Variants of an antibody Fv against a Commensalibacter MerR family transcriptional regulator

Target, MerR family transcriptional regulator: MMTFEMFCLNLPEVTSAEIKIWIENQWLRPQEKDGNYLFQEIDEARVHLIIELRDDLGITEDAMSVVLNLLDQLYTTRRQMKYLCEVIATDHYPDTQQKLRHMMTQQVIVDL

Starting Fv, numbered sequentially along each chain: VH: QVQLQESGPGLVKPSETLSLTCTVSGFSHDYFRIHWVRQAPGKGLEWLGVIDFVDIPFYNTPFTSRLTISVDTSKNQFSLKLSSVTAADTAVYYCARDDHSGLEHWGQGTLVTVSS VL: EIVLTQSPDFQSVTPKEKVTITCRASQSVRSRLHWYQQKPDQSPKLLIKHTSQSVSGIPSRFSGSGSGTDFTLTINSLEAEDAATYYCQQSSFLLSTFGQGTKLEIK

Computed backbone of the complex, before any changes:
């Protein structure tokens, strides 16, 4: 867990003002404790994802909220499917397990 | 901390499929990408591909017809399959973790020799 | 495909000297250029991320600079343990590439 000041020192590519704006936009969602933000490894990874979308893919500020929301929905859906496959694995139904794993790996490649 | 370990057969016959597994542990979150990189004996690093945090793979262009990168959702394991191998595919194969900030964590590598 | 060309391919160097290794990209990679050290029979080790950012546990004698297409790794006072092969890597557009490598040997 990192304080805001330490987090910004680790990320010279962005200003503290940008980080505050990204939190206000809900592009970053750090933990909050006693009115202070606490940052984890996932928050640093998220900052770099936003930079990649902006700089590599040219995602504009107007579109960034939509793109991040879609990525979060995909991430959540895939995590839920992984959990479902784990539950089925503990119920010892190997035919169903094989089928579900196959279905989860048959994704269409999406250009980003 | 974060640990990666490659596993698979050390010897594969020509024309067959090379199949490797990367097991990732010691992480606090799964918001990361897994890359596969190989190194032929005495040669440089060659990037093969990546699978992102939404389980979508991306491949280096020369390998798009032969390479499959996937994840086993129940075992937290990442897989590489390279079909129709030749002696040119003899290399040490690495998996590495990317938190969008370079490849900070690498497996120890596993040598795969393609020979009859 | 973004091609990374390192220079030199090989360099024999004297301890305590300043060493520079360059990496040129065939098109802009902005700041997403990383540097790795690899010693014989070992996995690569990340030295510098995002052009110039330090990595925990890496000696301060290693530094990086550049932008866009032209990048430099600098070793400010070479030590004997720095004899290794060095690679640059770009991570733009989710498709990555490595430079061909630069081998440093101690005179």
């Amino acid at each position: 867990m990192m304080t805001f000041e330490m987090f910004c020192l680790n990320l010279p590519e962005v200003t503290s003002a940008e980080i505050k704006i990204w939190i206000e936009n809900q592009w970053l969602r750090p933990q909050e404790k006693d009115g202070n933000y606490l940052f984890q490894e996932i928050d640093e990874a998220r900052v770099h994802l936003i930079i990649e979308l902006r700089d590599d893919l040219g995602i504009t500020e107007d579109a960034m909220s939509v793109v991040l929301n879609l990525l979060d929905q995909l991430y959540t859906t895939r995590r839920q499917m992984k959990y479902l496959c784990e539950v089925i694995a503990t119920d010892h139904y190997p035919d169903t397990q094989q089928k579900l794993r196959h279905m989860m790996t048959q994704q269409v490649i999406v250009d980003l | 901390q974060v640990q990666l370990q490659e596993s698979g057969p050390g010897l594969v016959k020509p024309s067959e499929t090379l199949s490797l597994t990367c097991t990732v542990s010691g992480f606090s979150h799964d918001y990361f990408r897994i890359h596969w990189v190989r190194q032929a004996p005495g040669k440089g690093l060659e990037w093969l591909g990546v699978i992102d945090f939404v389980d979508i793979p991306f491949y280096n262009t020369p390998f798009t017809s032969r390479l499959t990168i996937s994840v086993d959702t129940s075992k937290n394991q990442f897989s590489l399959k390279l079909s129709s191998v030749t002696a040119a595919d003899t290399a040490v194969y690495y998996c590495a973790r990317d938190d969008h900030s370079g490849l900070e964590h690498w497996g120890q590598g596993t040598l795969v020799t393609v020979s009859s | 495909e973004i091609v990374l060309t390192q220079s030199p391919d090989f360099q024999s160097v004297t301890p305590k000297e300043k060493v520079t290794i360059t990496c040129r990209a065939s098109q802009s990679v902005r700041s997403r250029l990383h540097w790795y050290q690899q010693k014989p029979d070992q996995s690569p080790k990340l030295l510098i991320k995002h052009t110039s950012q330090s990595v925990s546990g890496i000696p301060s004698r290693f530094s990086g600079s550049g932008s866009g297409t032209d990048f430099t790794l600098t070793i400010n006072s070479l030590e004997a343990e720095d004899a290794a092969t060095y690679y640059c890597q770009q991570s733009s557009f989710l498709l990555s590439t490595f430079g061909q490598g630069t081998k440093l040997e101690i005179k």

All structures and effects on binding were computed rather than measured.

1. The first round applied VL Q53V and VL F93N to the starting Fv, the initial reference. Gln53 lay against target Pro12, and Phe93 formed a backbone hydrogen bond with target Asp56. Computed binding went down, and neither mutation was kept. The complex could not be modelled reliably, so the new contacts were unknown. Exchanging a large aromatic ring for a small amide may have left the interface less well filled, but the two effects were not separated.

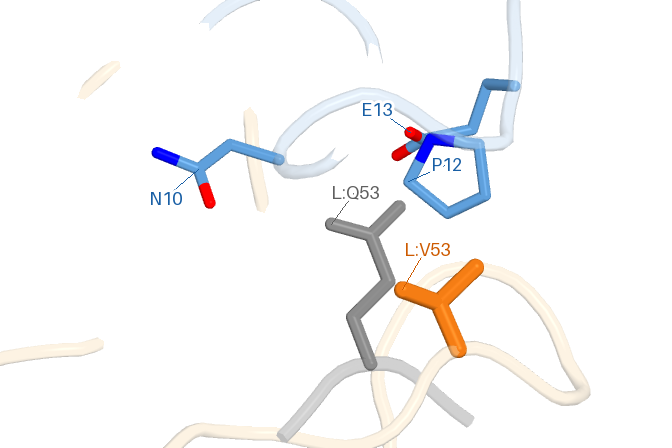
VL Q53V with target Asn10, Pro12 and Glu13; close-ups show the old side chain in gray, the new one in orange and target residues in blue. Only one of the repeated predictions is pictured each time, with dashes for its possible hydrogen bonds; only those that persist from model to model count as bonds in the text.

2. VH V54I enlarged a CDR-H2 residue that rested on target Leu74 and Tyr75 and made a backbone hydrogen bond with target Arg78. The mutation was predicted to be harmless but offered no advantage, and the reference was retained. Ile54 reproduced the contacts of valine, suggesting that this nonpolar helical surface accepted either branched side chain.

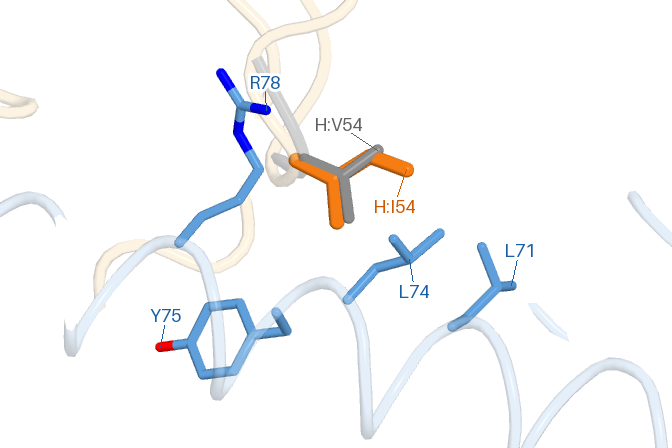
VH V54I with target Leu71, Leu74, Tyr75 and Arg78.

3. VH P57T was combined with VL R30K and VL S92T. Pro57 had no persistent target contact, Arg30 leaned on target Asp55, and Ser92 grazed target Asp56. Computed binding was essentially unchanged, and the reference stood. Lys30 hydrogen-bonded to the backbone of target Asp55, while both threonines behaved like their predecessors. Elsewhere, VH Ser101 gained a hydrogen bond to target His48 and VL Ser31 lost one to target Glu13, changes that may have offset each other.

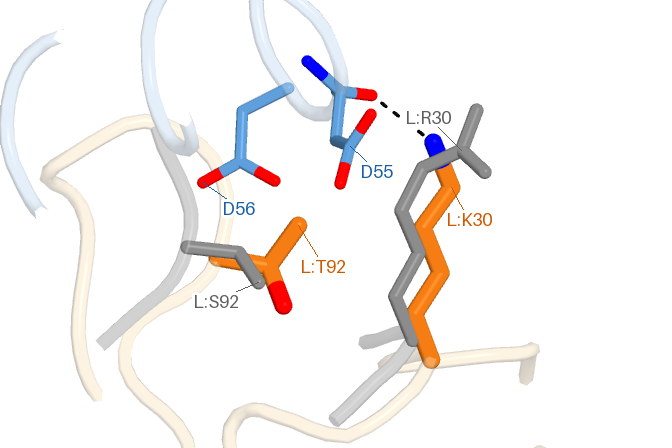
VL R30K and VL S92T beside target Asp55 and Asp56.

4. This round introduced VH Y31D, VH R97S and VL R32H. Tyr31 covered target Ile42, Ala45, Arg46 and Tyr75, whereas Arg97 made no lasting target contact. Arg32 lay against target Glu52 and formed a salt bridge with target Asp56. The result was a large predicted loss, and the variant was dropped. No dependable binding geometry emerged. Placing a carboxylate on a largely nonpolar patch and removing a positive charge from an acidic one could both have contributed.

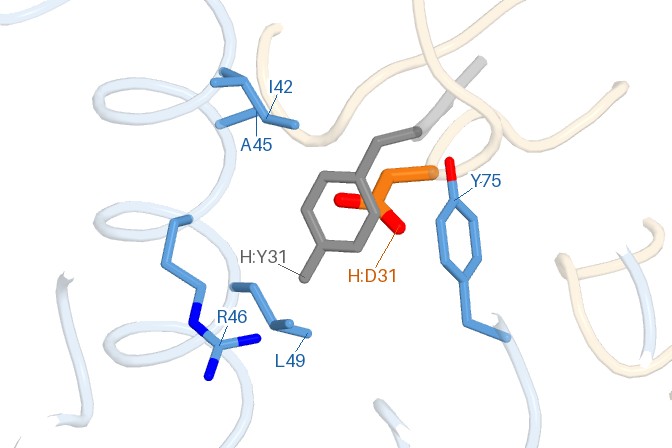
VH Y31D with target Ile42, Ala45, Arg46, Leu49 and Tyr75.

5. VH Y31V alone replaced the same tyrosine, which contacted target Ile42, Ala45, Arg46 and Tyr75. Predicted binding stayed about level, leaving the reference in place. Val31 reached only target Ile42, and the hydrogen bond between VH Ser101 and target His48 appeared again. A smaller nonpolar side chain apparently sufficed, despite the broad footprint of the ring.

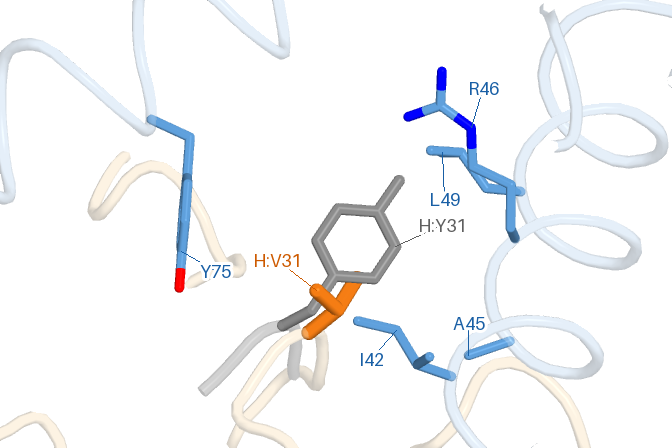
VH Y31V with target Ile42, Ala45, Arg46, Leu49 and Tyr75.

6. VL R30K and VL R32K altered two CDR-L1 arginines. Arg30 touched target Asp55, while Arg32 contacted target Glu52 and paired with target Asp56. The variant was a poorer predicted binder and was not kept. Its placement on the target was uncertain. Because R30K had been tolerated in round 3, R32K was the likelier cause: lysine preserves the charge but lacks the flat guanidinium group that lets arginine engage carboxylates from several directions.

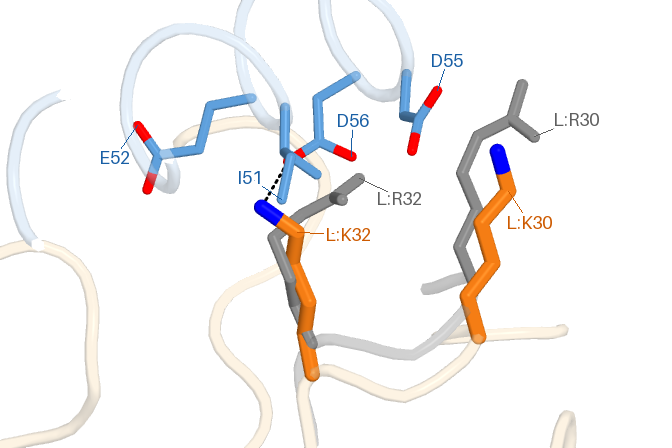
VL R32K and VL R30K with target Ile51, Glu52, Asp55 and Asp56.

7. VH R33L and VH R97W exchanged arginines for hydrophobic residues. Arg33 formed a salt bridge with target Glu52, and Arg97 had no stable partner on the target. The pair was predicted to be harmful and was discarded. No trustworthy model of the complex was obtained. Leucine could not have maintained the salt bridge, although a bulky tryptophan at the base of CDR-H3 might also have disturbed that loop.

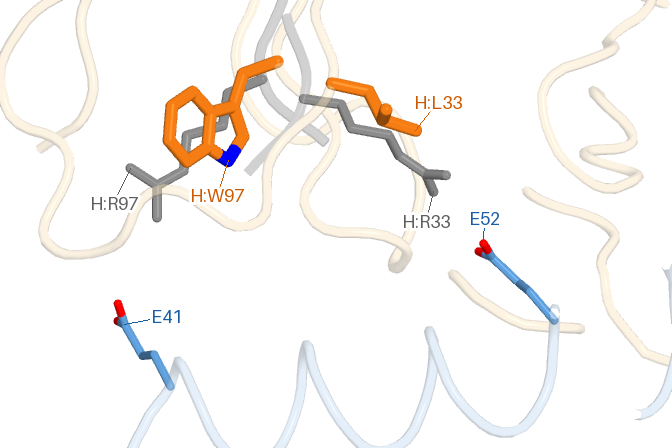
VH R33L and VH R97W with target Glu41 and Glu52.

8. VH D30E, VH R33Y and VH H100Y were made together. Asp30 touched and hydrogen-bonded to target Tyr75 and formed a salt bridge with target Arg79. Arg33 paired with target Glu52, to which His100 also hydrogen-bonded while resting on target Ala45, His48 and Leu49. Computed binding fell sharply, and the reference was retained. The new contacts could not be assigned with confidence. Replacing both VH partners of target Glu52 may have left its charge poorly compensated, but no mutation was isolated.

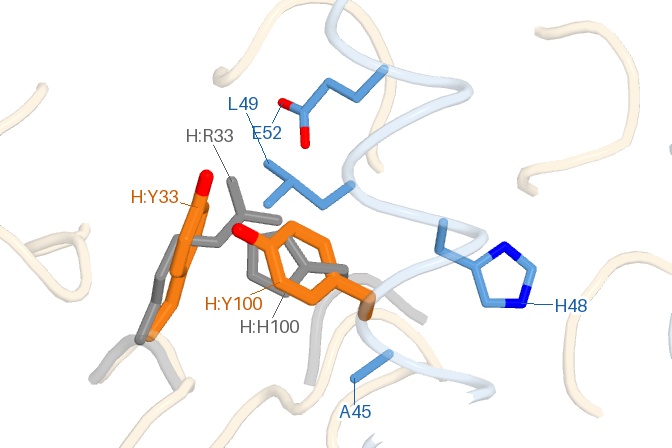
VH H100Y and VH R33Y with target Ala45, His48, Leu49 and Glu52.

9. The next variant carried VH I56F, VL R32Y and VL Q53M. Ile56 lacked a consistent target contact, Arg32 engaged target Glu52 and Asp56, and Gln53 sat against target Pro12. A predicted loss followed, and none of the mutations was carried forward. The binding mode was unresolved. Loss of the Arg32 salt bridge was a plausible cause, since tyrosine offers no positive charge to this acidic surface.

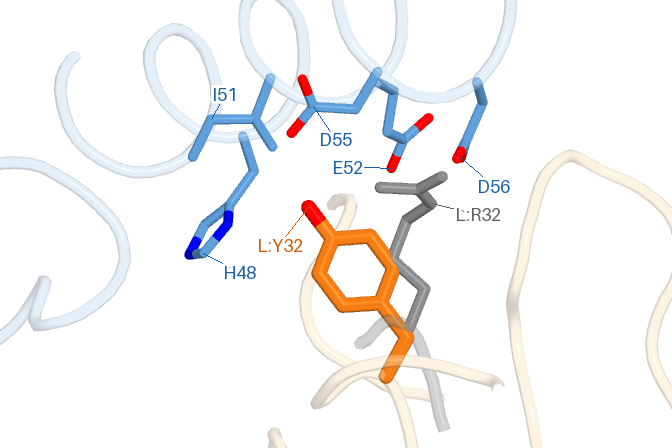
VL R32Y with target His48, Ile51, Glu52, Asp55 and Asp56.

10. VL R30K was paired with VL R32Y, replacing the arginine on target Asp55 and the one on target Glu52 and Asp56, respectively. This was a far poorer predicted binder and was set aside. It could not be positioned reliably on the target. Lysine, histidine and tyrosine at VL position 32 had now all accompanied predicted losses, which implied a preference for arginine, although that position was never mutated alone.

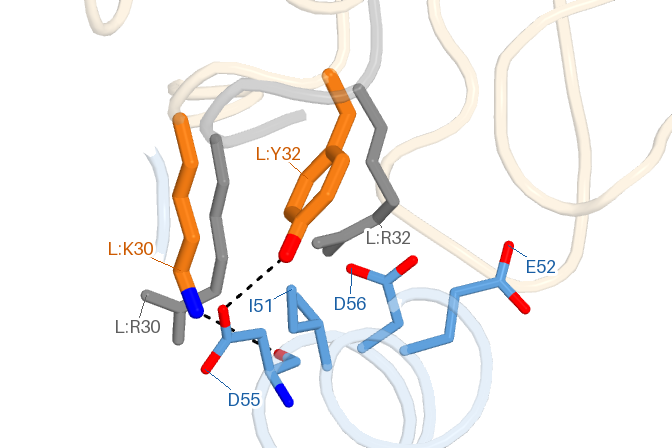
VL R32Y and VL R30K with target Ile51, Glu52, Asp55 and Asp56.

11. VH D55G and VL S91M were introduced together. VH Asp55 lay against target Arg78, and VL Ser91 only brushed target Asp56. Computed binding went up, and the variant became the reference. Gly55 scarcely reached target Arg78, and Met91 had no persistent target contact. However, VH Val54 now met target Leu71, VH Ser74 met target Cys85, and VH Ser101 hydrogen-bonded to target His48. A small, flexible glycine may have let CDR-H2 settle against the helix, though its effect was not separated from that of Met91.

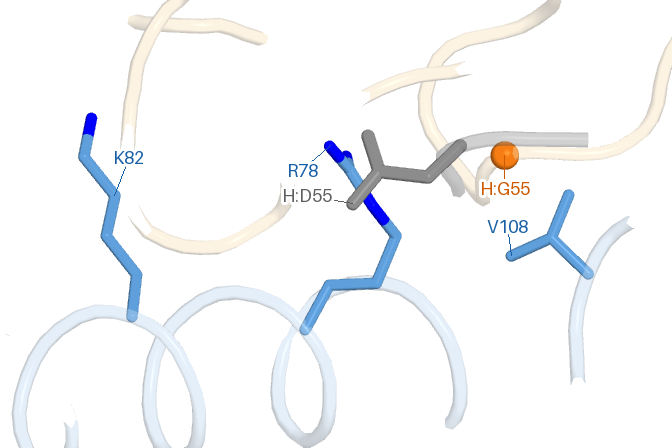
VH D55G with target Arg78, Lys82 and Val108.

12. VH F53M and VL R30A were applied to the new reference. Phe53 nestled against target Leu49, Leu71 and Tyr75 and made a backbone hydrogen bond with target Arg78. Arg30 touched target Asp55 and hydrogen-bonded to its backbone. The combination was predicted to be harmful and was not adopted. Met53 kept the backbone bond but lay on target Arg78 instead of the hydrophobic cluster, and Ala30 lost contact. The hydrogen bonds from VH Asp30 to target Tyr75 and from VH Ser74 to target Arg101 also disappeared, as did the contact of VH Val54 with target Leu71. Either mutation could have been responsible.

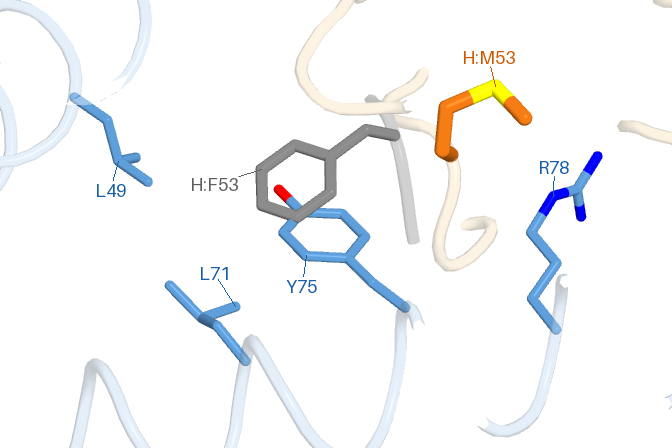
VH F53M with target Leu49, Leu71, Tyr75 and Arg78.

13. VH S101G removed the side chain of a CDR-H3 serine that hydrogen-bonded to target His48. It produced a predicted loss, so serine was retained. Gly101 made no stable target contact, VH Ser74 lost its hydrogen bond to target Arg101, and VL Gln53 left target Pro12. The serine probably contributed through its hydrogen bond, by restraining the loop, or both.

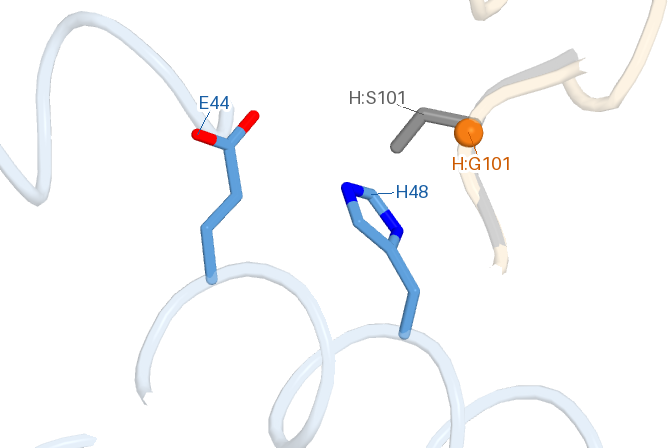
VH S101G beside target Glu44 and His48.

14. VH Y31D was examined on its own. In the current reference, Tyr31 lay across target Ile42, Ala45 and Arg46. Computed binding dropped steeply, and the mutation was rejected. The model was too uncertain to define new contacts. Since valine had been tolerated in round 5, albeit in the earlier reference, the likely problem was the cost of burying a short, charged side chain against nonpolar residues, even with target Arg46 nearby.

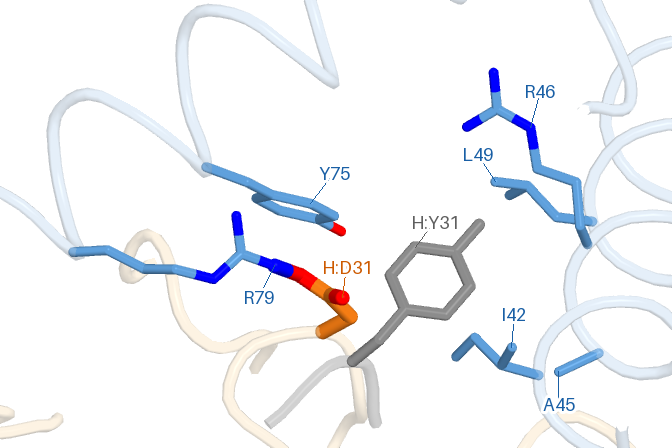
VH Y31D with target Ile42, Ala45, Arg46, Leu49, Tyr75 and Arg79.

15. VH V54I and VH H100Y were combined with the reversion VL M91S. Val54 contacted target Leu71, Leu74 and Tyr75. His100 rested on target His48 and Leu49 and hydrogen-bonded to target Glu52, while Met91 had no regular target partner. The variant was a better predicted binder and replaced the reference. Ile54 kept the nonpolar contacts and added a backbone hydrogen bond with target Arg78. Tyr100 touched only target Leu49, Ser91 made no lasting contact, and VH Ser74 lost its hydrogen bond to target Arg101. Isoleucine might have fitted better beside VH Gly55, but V54I alone had been neutral in round 2, and the predicted gain could not be assigned to one mutation.

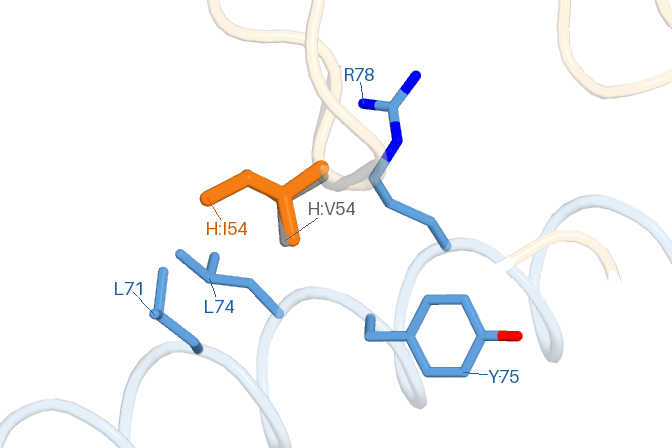
VH V54I with target Leu71, Leu74, Tyr75 and Arg78.

16. VL L94N placed a polar amide where a CDR-L3 leucine had touched target Leu57. There was no appreciable change in computed binding, and the reference kept leucine. Asn94 no longer engaged the target. VH Tyr100 gained contact with target Glu52, and VL Ser31 replaced VL Gln53 as a hydrogen-bond partner of target Glu13. The leucine contact was presumably minor or balanced by these adjustments.

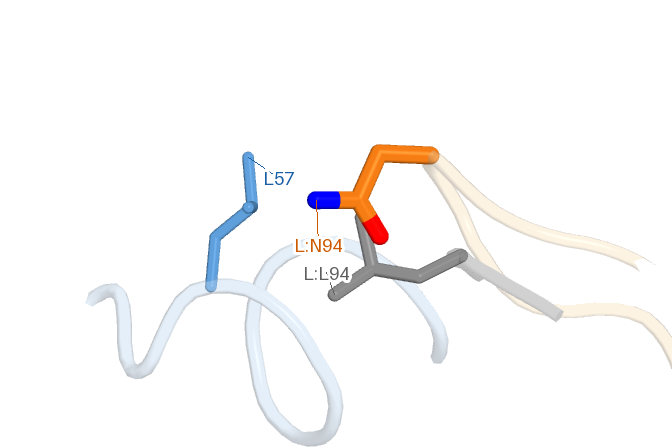
VL L94N beside target Leu57.

17. VL L95S changed the neighbouring leucine, which had no sustained contact with the target. The mutation was predicted to be helpful and was carried forward. Ser95 likewise stayed clear of the target, while VH Phe53 gained contact with target Leu71 and VH Asp30 lost its hydrogen bond to target Tyr75. The contacts did not readily explain the result; an indirect effect on CDR-L3 shape or VH–VL packing was possible.

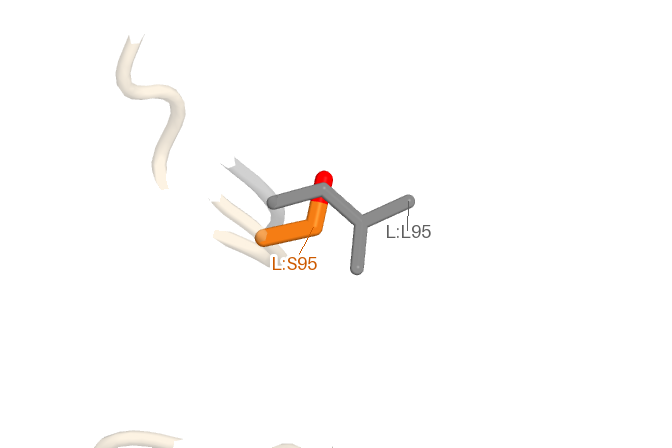
VL L95S, with no target residue near enough to be drawn.

The best design overall was the round 17 variant, a far better predicted binder than the starting Fv, with a confidently modelled interface. It carried VH V54I, VH D55G, VH H100Y and VL L95S.

Final Fv: VH: QVQLQESGPGLVKPSETLSLTCTVSGFSHDYFRIHWVRQAPGKGLEWLGVIDFIGIPFYNTPFTSRLTISVDTSKNQFSLKLSSVTAADTAVYYCARDDYSGLEHWGQGTLVTVSS VL: EIVLTQSPDFQSVTPKEKVTITCRASQSVRSRLHWYQQKPDQSPKLLIKHTSQSVSGIPSRFSGSGSGTDFTLTINSLEAEDAATYYCQQSSFLSSTFGQGTKLEIK

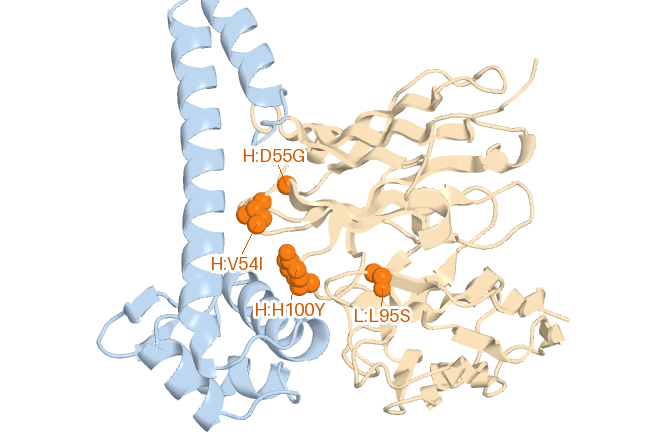
The whole final complex, with the target in pale blue, the Fv in pale orange and side chains that differ from the start as orange spheres.

Overall, the predictions favored hydrophobic packing on the target helices alongside arginines facing their acidic residues. An aromatic VH Phe53 and a branched VH Ile54 together covered target Leu49, Leu71, Leu74 and Tyr75. VH position 31, facing target Ile42, accepted tyrosine or valine. On the acidic surface, VH Arg33 paired with target Glu52, VL Arg30 with target Asp55, and VL Arg32 with target Asp55 and Asp56. VL Phe93 lay along the same helix from target Leu49 to Leu57, and further salt bridges joined VH Asp30 to target Arg79 and VL Lys49 to target Glu44. Single mutations supported serine at VH position 101 and VL position 95, whereas VH Ile54, Gly55 and Tyr100 were favored only within combinations.

The predictions argued most directly against aspartate at VH position 31 and glycine at VH position 101. On the less specific evidence of combined mutations, they also disfavored replacing VL Arg32, even with lysine, removing the charge of VH Arg33, or giving up the aromatic rings of VH Phe53 and VL Phe93.